The target is bS6, a protein of the small ribosomal subunit, here from a Chloroflexota bacterium. Its site for this binder lay along two helical stretches, one around Phe45 and the other running from Glu90 to Ile97, and continued into the loop that follows. That surface mixes hydrophobic side chains with polar and charged ones.

The target sequence: MASNSVKEGPKVEDKQLRDYELVFIVSPEVGEEALEAIVGSVKQFITDKGGVISDEERWGKRRLAYPIKRFREGNYVLTRFKMKPAWSKELEANLKIAEGILRHLLVRLDS

The starting binder, a nanobody: QVQLQESGGGLVQAGGSLRLSCAASGNTSSFNGMGWYRQAPGKEREFVAAINSSGRTSYADSVKGRFTISRDNAKNTVYLQMNSLKPEDTAVYYCASVFGTYWGQGTQVTVSS

Co-folded model of the target and the binder:
């Protein structure tokens, strides 16, 4: 027991799954197969970290609030999921550089 | 299948420089982007830097200004130039595809004072 105890010291991270909402916008120039691959990769990242996908919505092609590069529209995908907060920075870093993702917003929803 | 192979790790004195390479082989035409992660003993793996096929980059705050990621698309190779190294940069450095679909085996970087 004592030899297997987890030390809680300065590494004070929330280890419970928390509720998140992720909206990301995919370039209108990617094809359907590439769109599905992007969405699948995001979901797999979440589940590989022990997260659980709660819901997914495809809002389809919508006008952007302002242009990104030359695009005035994009394919909106909403994913609701549970994940440990420790992985949120890594998820954001991957979303920032993922080919074909124009913009994202990750929001933690718990009270 | 894609294989990622890191090289360039080693022992270096604080203040020194090191360049890591990550060569991708196999079906590399499907790569979206590649990056570097590191894990020090007793710590969780952390993001370091990433670059996509068009050259867009992202860096962790702890390495900004000291590390530079670059890419040679003809060689399917990504580089991490690490300057002004500190003992806290000591870790195993992993190359990985975006979202962690593929991982290398890691290369040790040890920075001594």
């Amino acid at each position: 027991m004592a030899s297997n105890s987890v030390k809680e010291g300065p590494k004070v991270e929330d280890k419970q799954l928390r509720d998140y909402e992720l909206v990301f916008i995919v370039s209108p120039e990617v094809g359907e197969e590439a769109l599905e691959a992007i969405v699948g990769s995001v979901k797999q990242f979440i589940t590989d970290k022990g997260g659980v996908i709660s819901d997914e919505e495809r809002w389809g092609k919508r006008r952007l609030a302002y242009p990104i590069k030359r695009f005035r529209e994009g394919n909106y995908v909403l994913t609701r999921f549970k994940m440990k907060p420790a992985w949120s920075k890594e998820l954001e870093a991957n979303l920032k550089i993922a080919e074909g993702i124009l913009r994202h917003l990750l929001v933690r929803l718990d009270s | 299948q894609v294989q990622l192979q890191e090289s360039g790790g080693g022992l270096v004195q604080a203040g020194g420089s090191l360049r890591l390479s990550c060569a991708a082989s196999g079906n590399t035409s499907s790569f979206n982007g590649m990056g570097w992660y590191r894990q020090a003993p007793g710590k969780e793996r952390e993001f370091v830097a990433a670059i996509n096929s068009s050259g867009r980059t992202s860096y962790a705050d702890s390495v900004k200004g000291r590390f530079t990621i670059s890419r040679d698309n003809a060689k399917n190779t990504v580089y991490l130039q690490m300057n002004s190294l500190k003992p806290e940069d000591t870790a195993v450095y992993y190359c990985a595809s975006v979202f962690g679909t593929y991982w290398g085996q890691g290369t040790q970087v040890t920075v001594s004072s």

Residues are numbered sequentially along each chain, without an antibody numbering scheme. All structures and binding outcomes here were computed, and none was measured.

In the starting model, the binder's CDR3 laid Phe99 against both target helices, with Val98 packed alongside. From CDR2, Asn52 and Arg56 hydrogen-bonded to the target backbone, and Ser53 to the target's Glu99. The framework residues Tyr37 and Phe47 met the helix bearing Glu90. Each step mutated the current lead, meaning the best design up to that point, and was compared with it.

The first step was S58L, and its predicted effect on affinity was beneficial. The binder's Ser58, in CDR2, had only grazed the target's Ile97, whereas leucine packed against it. A longer, nonpolar side chain probably made better use of that hydrophobic neighbor. Elsewhere, the binder's Asn32 gained a backbone hydrogen bond with the target's Glu99, while the framework's Tyr37 and Phe47 lost their packing on the target's Glu90 and Ala93. The variant became the current lead.

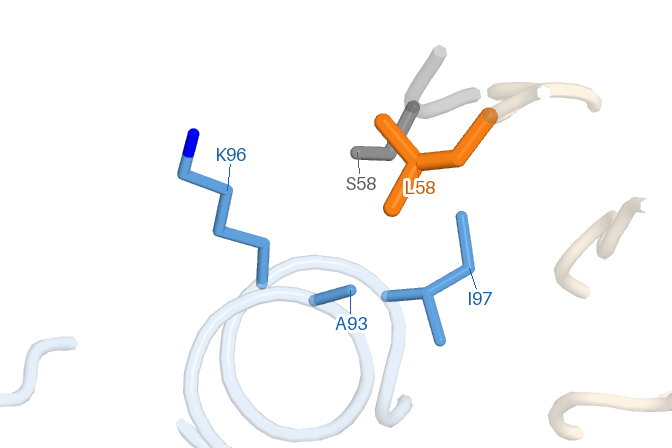
S58L beside the target's Ala93, Lys96 and Ile97, with the old side chain in gray, the new one in orange and target residues in blue. Throughout, dashed lines are the polar contacts of just the one model drawn; the text goes by what most predictions agree on, which may be fewer bonds.

Next came A50L, a variant that showed better predicted binding. Alanine at this CDR2 position made only marginal contact with the target's Ile97, but leucine reached Ala93, Asn94 and Ile97 along the helix. The binder's Tyr37 and Phe47 also packed on the target's Glu90, and Tyr37 hydrogen-bonded to Asn94. In this setting, the extra bulk seemed to help seat the framework against the helix. A50L was carried forward with S58L.

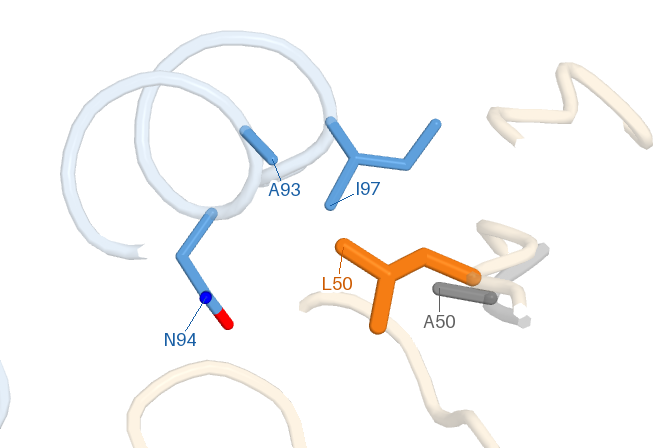
A50L with the target's Ala93, Asn94 and Ile97.

After N32Y/L50A/L58S/T101G, modelled binding to the target was sharply reduced. No reliable complex emerged, so the new side chains' contacts could not be read. The set removed both leucines that packed on the target's Ile97, as well as the binder's Thr101, which had hydrogen-bonded to the target's Ser41. It also placed a large ring in CDR1, where Asn32 had rested on the target's Ala98. Any of these could have contributed, and the current lead stayed in place.

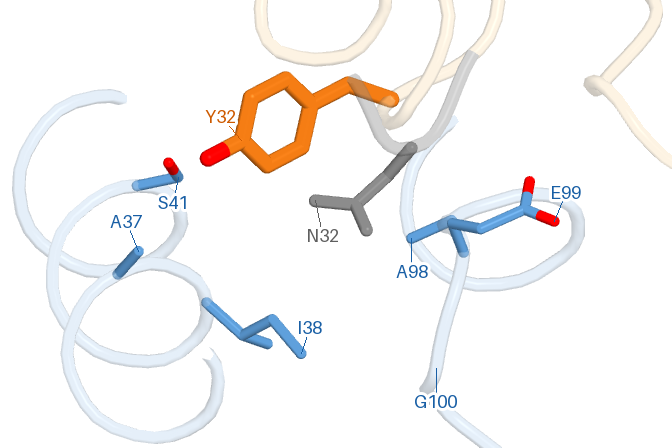
N32Y near the target's Ile38, Ser41, Ala98 and Glu99.

Grafting N32G/N52H/R56Y/F99W onto the current lead was predicted to loosen its grip greatly. Again the model could not place the binder with confidence. In the lead, the binder's Asn52 and Arg56 hydrogen-bonded to the backbone of the target's Ile97 and Lys96, and Asn32 touched Ala98. The binder's Phe99 nestled among the target's Ser41, Val42, Phe45, Asn94, Leu95, Ala98 and Ile101. Tryptophan may have been too large for that space, but with the polar anchors changed too, the cause remained open. The set was dropped.

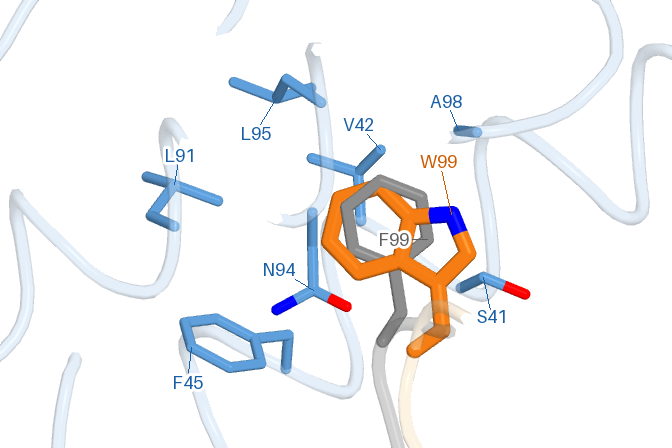
F99W among the target's Val42, Phe45, Leu91, Asn94, Leu95 and Ala98.

For F31I/L50A/S54R/T101I, the expected effect on affinity was detrimental. Back as alanine, binder position 50 kept the target's Ile97 but lost Ala93 and Asn94. Isoleucine at 101 traded the hydrogen bond to the target's Ser41 for packing on Gln44, and position 31 had no steady contact in either form. The framework's Phe47 and Glu44 lost packing as well. A new salt bridge from the binder's Arg54 to the target's Glu99 apparently could not offset the losses, and the lead was unchanged.

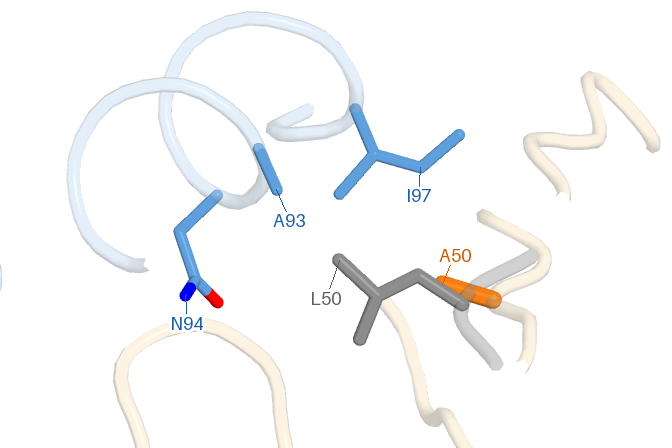
L50A with the target's Ala93, Asn94 and Ile97.

The S53Q variant showed essentially unchanged predicted binding. The binder's Ser53, in CDR2, had hydrogen-bonded to the target's Glu99 through its hydroxyl, and glutamine bonded to the same residue through its backbone instead. One polar contact appeared to stand in for another, and the lead kept its serine.

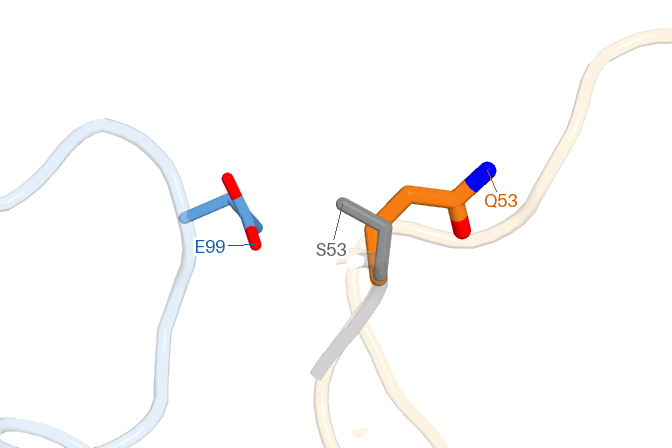
S53Q next to the target's Glu99.

Modelled binding after S54R alone was about the same. Like the serine it replaced, the binder's arginine only brushed the target's Glu99, and the salt bridge seen in the combined variant did not form. Placing a positive charge near an acidic residue evidently did not guarantee a useful pair. The mutation was not adopted.

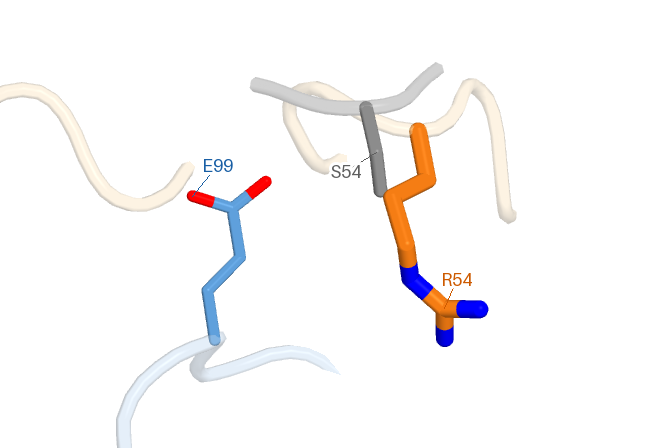
S54R next to the target's Glu99.

Introducing S53D into the current lead left its predicted grip much as it was. Aspartate lay against the target's Glu99 without serine's hydrogen bond, while the backbone of the binder's Ser54 picked up a bond to that glutamate. Neighboring negative charges might have been expected to repel, but the new backbone bond may have compensated. The lead again stayed.

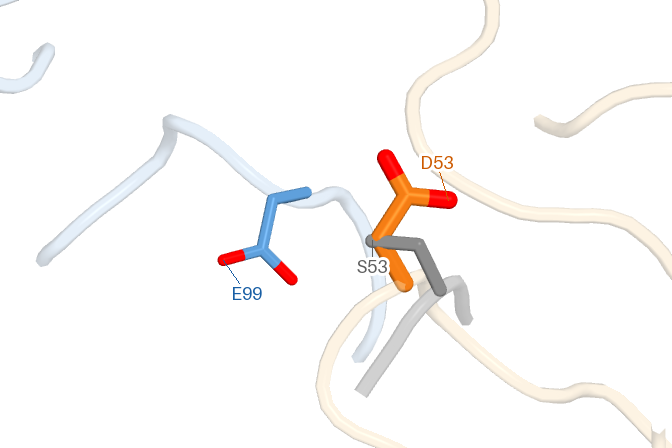
S53D beside the target's Glu99.

With S53Y, no real effect on affinity was expected. The target's Glu99 hydrogen-bonded to the backbone of the binder's Tyr53 and Ser54, and gained packing from the binder's Asn32. Amide, acidic and aromatic side chains had now all been tolerated at 53, which suggested that this turn of CDR2 could hold the glutamate with its main chain. Tyrosine was not kept.

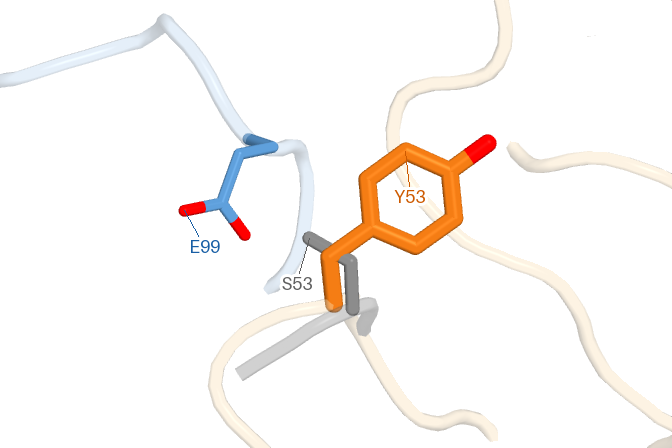
The S53Y mutation and the target's Glu99.

The N52V variant showed far poorer predicted binding. The binder's Asn52 had packed on the target's Ile97, hydrogen-bonded to its backbone and made another hydrogen bond to Glu99. Valine is similar in size, but it branches close to the backbone and its side chain cannot form hydrogen bonds. With this single mutation, no dependable pose was found. Polar character at 52 therefore seemed important, and asparagine was retained.

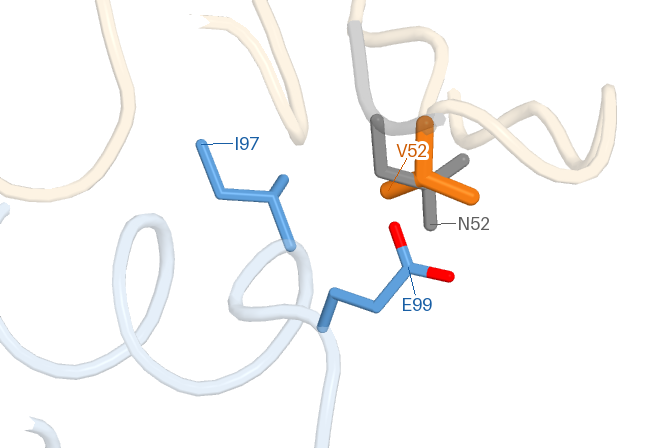
N52V with the target's Ile97 and Glu99.

After V98L, computed binding to the target improved. Valine at this CDR3 position had packed on the target's Asn94 and Ile97, and leucine shifted to Ile97 and Ala98. The binder's Arg45 gained a salt bridge with the target's Glu90, and its Phe99 reached the target's Leu91. In exchange, the binder's Leu58, Phe99 and Thr101 lost contact with the target's Ile97, Ile101 and Ser41, respectively. The benefit may have come from this broader resettling. V98L joined S58L and A50L in the current lead.

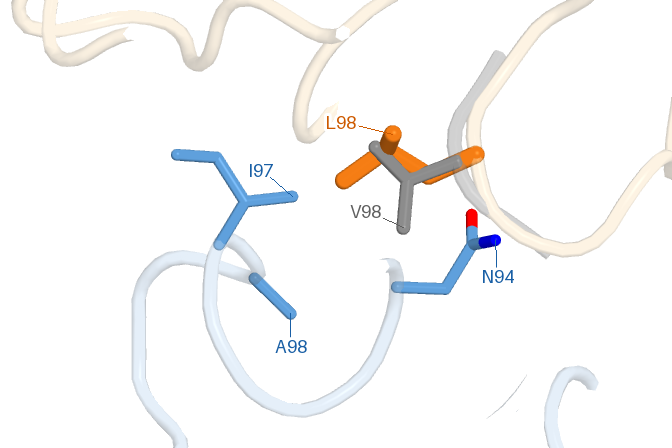
V98L against the target's Asn94, Ile97 and Ala98.

Trying S53Q on this new lead left its expected grip about the same. Here, both serine and glutamine at binder position 53 made only glancing contact with the target's Glu99. The position again appeared permissive, and serine stayed.

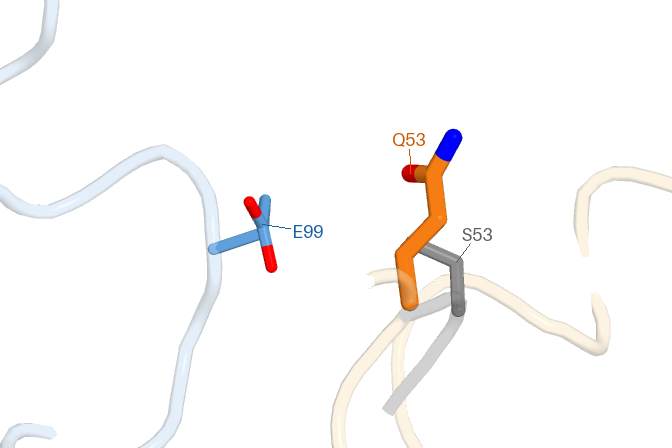
S53Q in the V98L background, beside the target's Glu99.

The next step combined F31M/N32L/L50G/L98V, and the predicted effect on affinity was beneficial. Leucine at binder position 32 kept the packing on the target's Ala98, reached Ile38 on the other helix and made a backbone-to-backbone hydrogen bond with Glu99. The restored Val98 packed on the target's Asn94, Ile97 and Ala98. Position 31 still had no steady contact.

Glycine at 50 gave up nearly all of leucine's packing, but the binder's Phe47 now met the target's Ile97, perhaps using the vacated room. The binder's Asn52 and Ser54 added contacts with the target's Glu99, while Arg56 lost its packing on Ile97. No one mutation could be credited, yet two earlier gains had clearly proved replaceable in a different setting. This variant, still carrying Leu58, became the current lead.

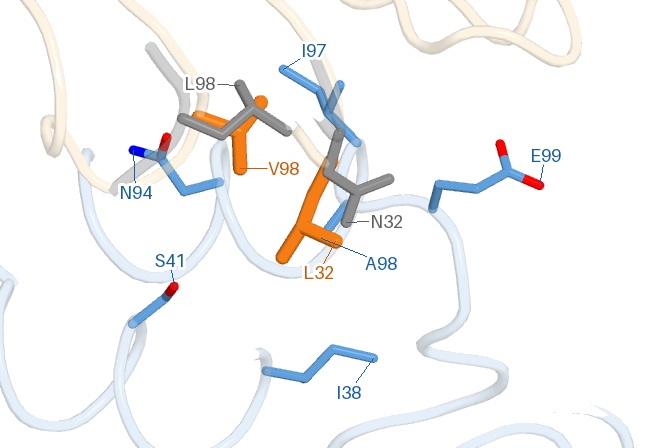
N32L and L98V with the target's Ile38, Asn94, Ile97, Ala98 and Glu99.

The G50K/N52Y/R56Y/T101H variant showed much poorer predicted binding. It yielded no trustworthy complex. Tyrosines replaced the binder's Asn52 and Arg56, which had bonded to the target backbone, and a long, charged lysine entered beside the target's hydrophobic Ile97. The binder's Thr101 had no steady contact to lose. Losing Asn52 was a plausible cause, given N52V, though crowding could also have mattered. The lead was retained.

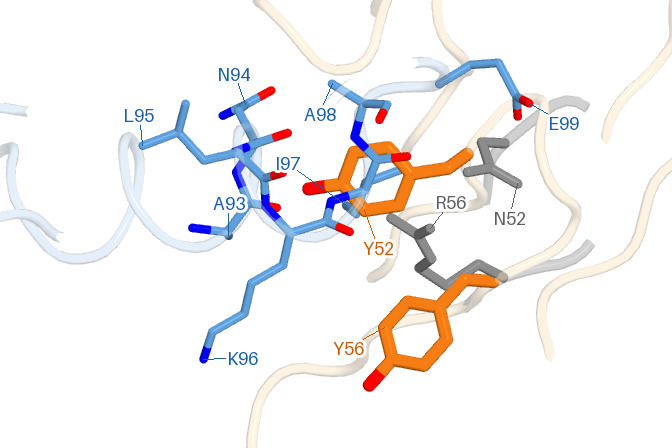
R56Y and N52Y, laid onto the earlier design's pose, near the target's Lys96, Ile97 and Glu99.

Following L32N/G50A/L58S/V98L, modelled binding fell steeply. Asparagine at binder position 32 stayed with the target's Ala98 and Glu99 but no longer reached Ile38. Ser58 only skimmed the helix where leucine had packed on the target's Ala93, Lys96 and Ile97, and Ala50 added little. Leu98 lost the target's Asn94, while the binder's Phe47 and Phe99 lost the target's Ile97 and Ile101. Thinner hydrophobic packing was the likely explanation, and V98L, helpful earlier, did not rescue it. The set was discarded.

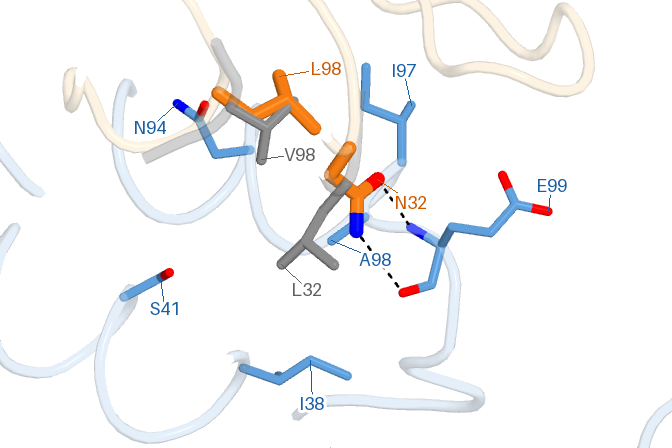
L32N and V98L with the target's Ile38, Asn94, Ile97, Ala98 and Glu99.

Grafting L32F/I51N/N52S/T101K onto the current lead left its predicted grip roughly unchanged. Phenylalanine at binder position 32 preserved leucine's contacts and added the target's Ala37. Serine at 52 lost both the packing and the backbone bond at the target's Ile97, but still hydrogen-bonded to Glu99. The binder's Arg56 regained packing on Ile97, Ser53 lost its bond to Glu99, and positions 51 and 101 remained peripheral. A small polar residue could thus serve at 52, at least alongside these mutations. The lead was not displaced.

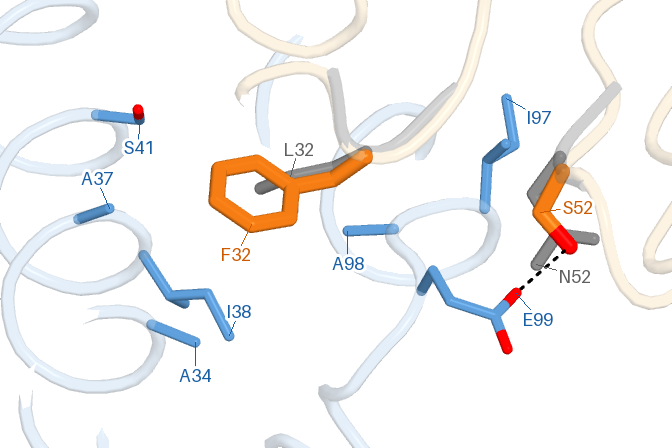
L32F and N52S with the target's Ala37, Ile38, Ile97, Ala98 and Glu99.

The best design overall was the one produced by F31M/N32L/L50G/L98V, which differed from the start by F31M/N32L/A50G/S58L. It was predicted to bind far better than the starting nanobody, with a confidently modelled interface.

Its sequence: QVQLQESGGGLVQAGGSLRLSCAASGNTSSMLGMGWYRQAPGKEREFVAGINSSGRTLYADSVKGRFTISRDNAKNTVYLQMNSLKPEDTAVYYCASVFGTYWGQGTQVTVSS

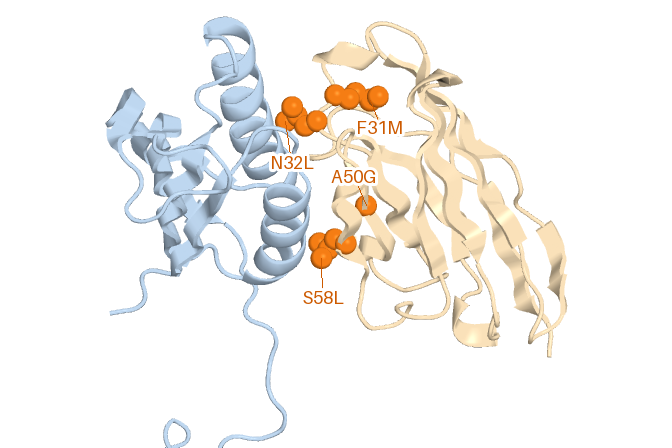
The final complex, with the target in pale blue, the binder in pale orange and side chains that differ from the start as orange spheres.

For this target, the predictions favored hydrophobic coverage of the helices, supported by hydrogen bonds at the adjoining loop. The binder's Phe99 made the broadest contact, spanning the target's Val42, Phe45 and Leu95, although it was never mutated alone. Leucine at 58 and valine or leucine at 98 covered the target's Ile97, helped by the framework's Phe47, while Tyr37 bonded to the target's Asn94. At binder position 32, leucine or phenylalanine reached the target's Ile38 and Ala98. Position 50 depended on its neighbors, with leucine favored in one setting and glycine accepted in another.

On the polar side, the predictions favored a compact hydrogen-bonding residue at binder position 52, with asparagine best supported, and the final design kept Arg56 bonded to the backbone of the target's Lys96. Positions 53 and 54 tolerated substitution but offered no gain. The choices to avoid were valine at 52, combinations placing aromatic rings at both 52 and 56, and combinations that stripped away the hydrophobic packing around the target's Ile97.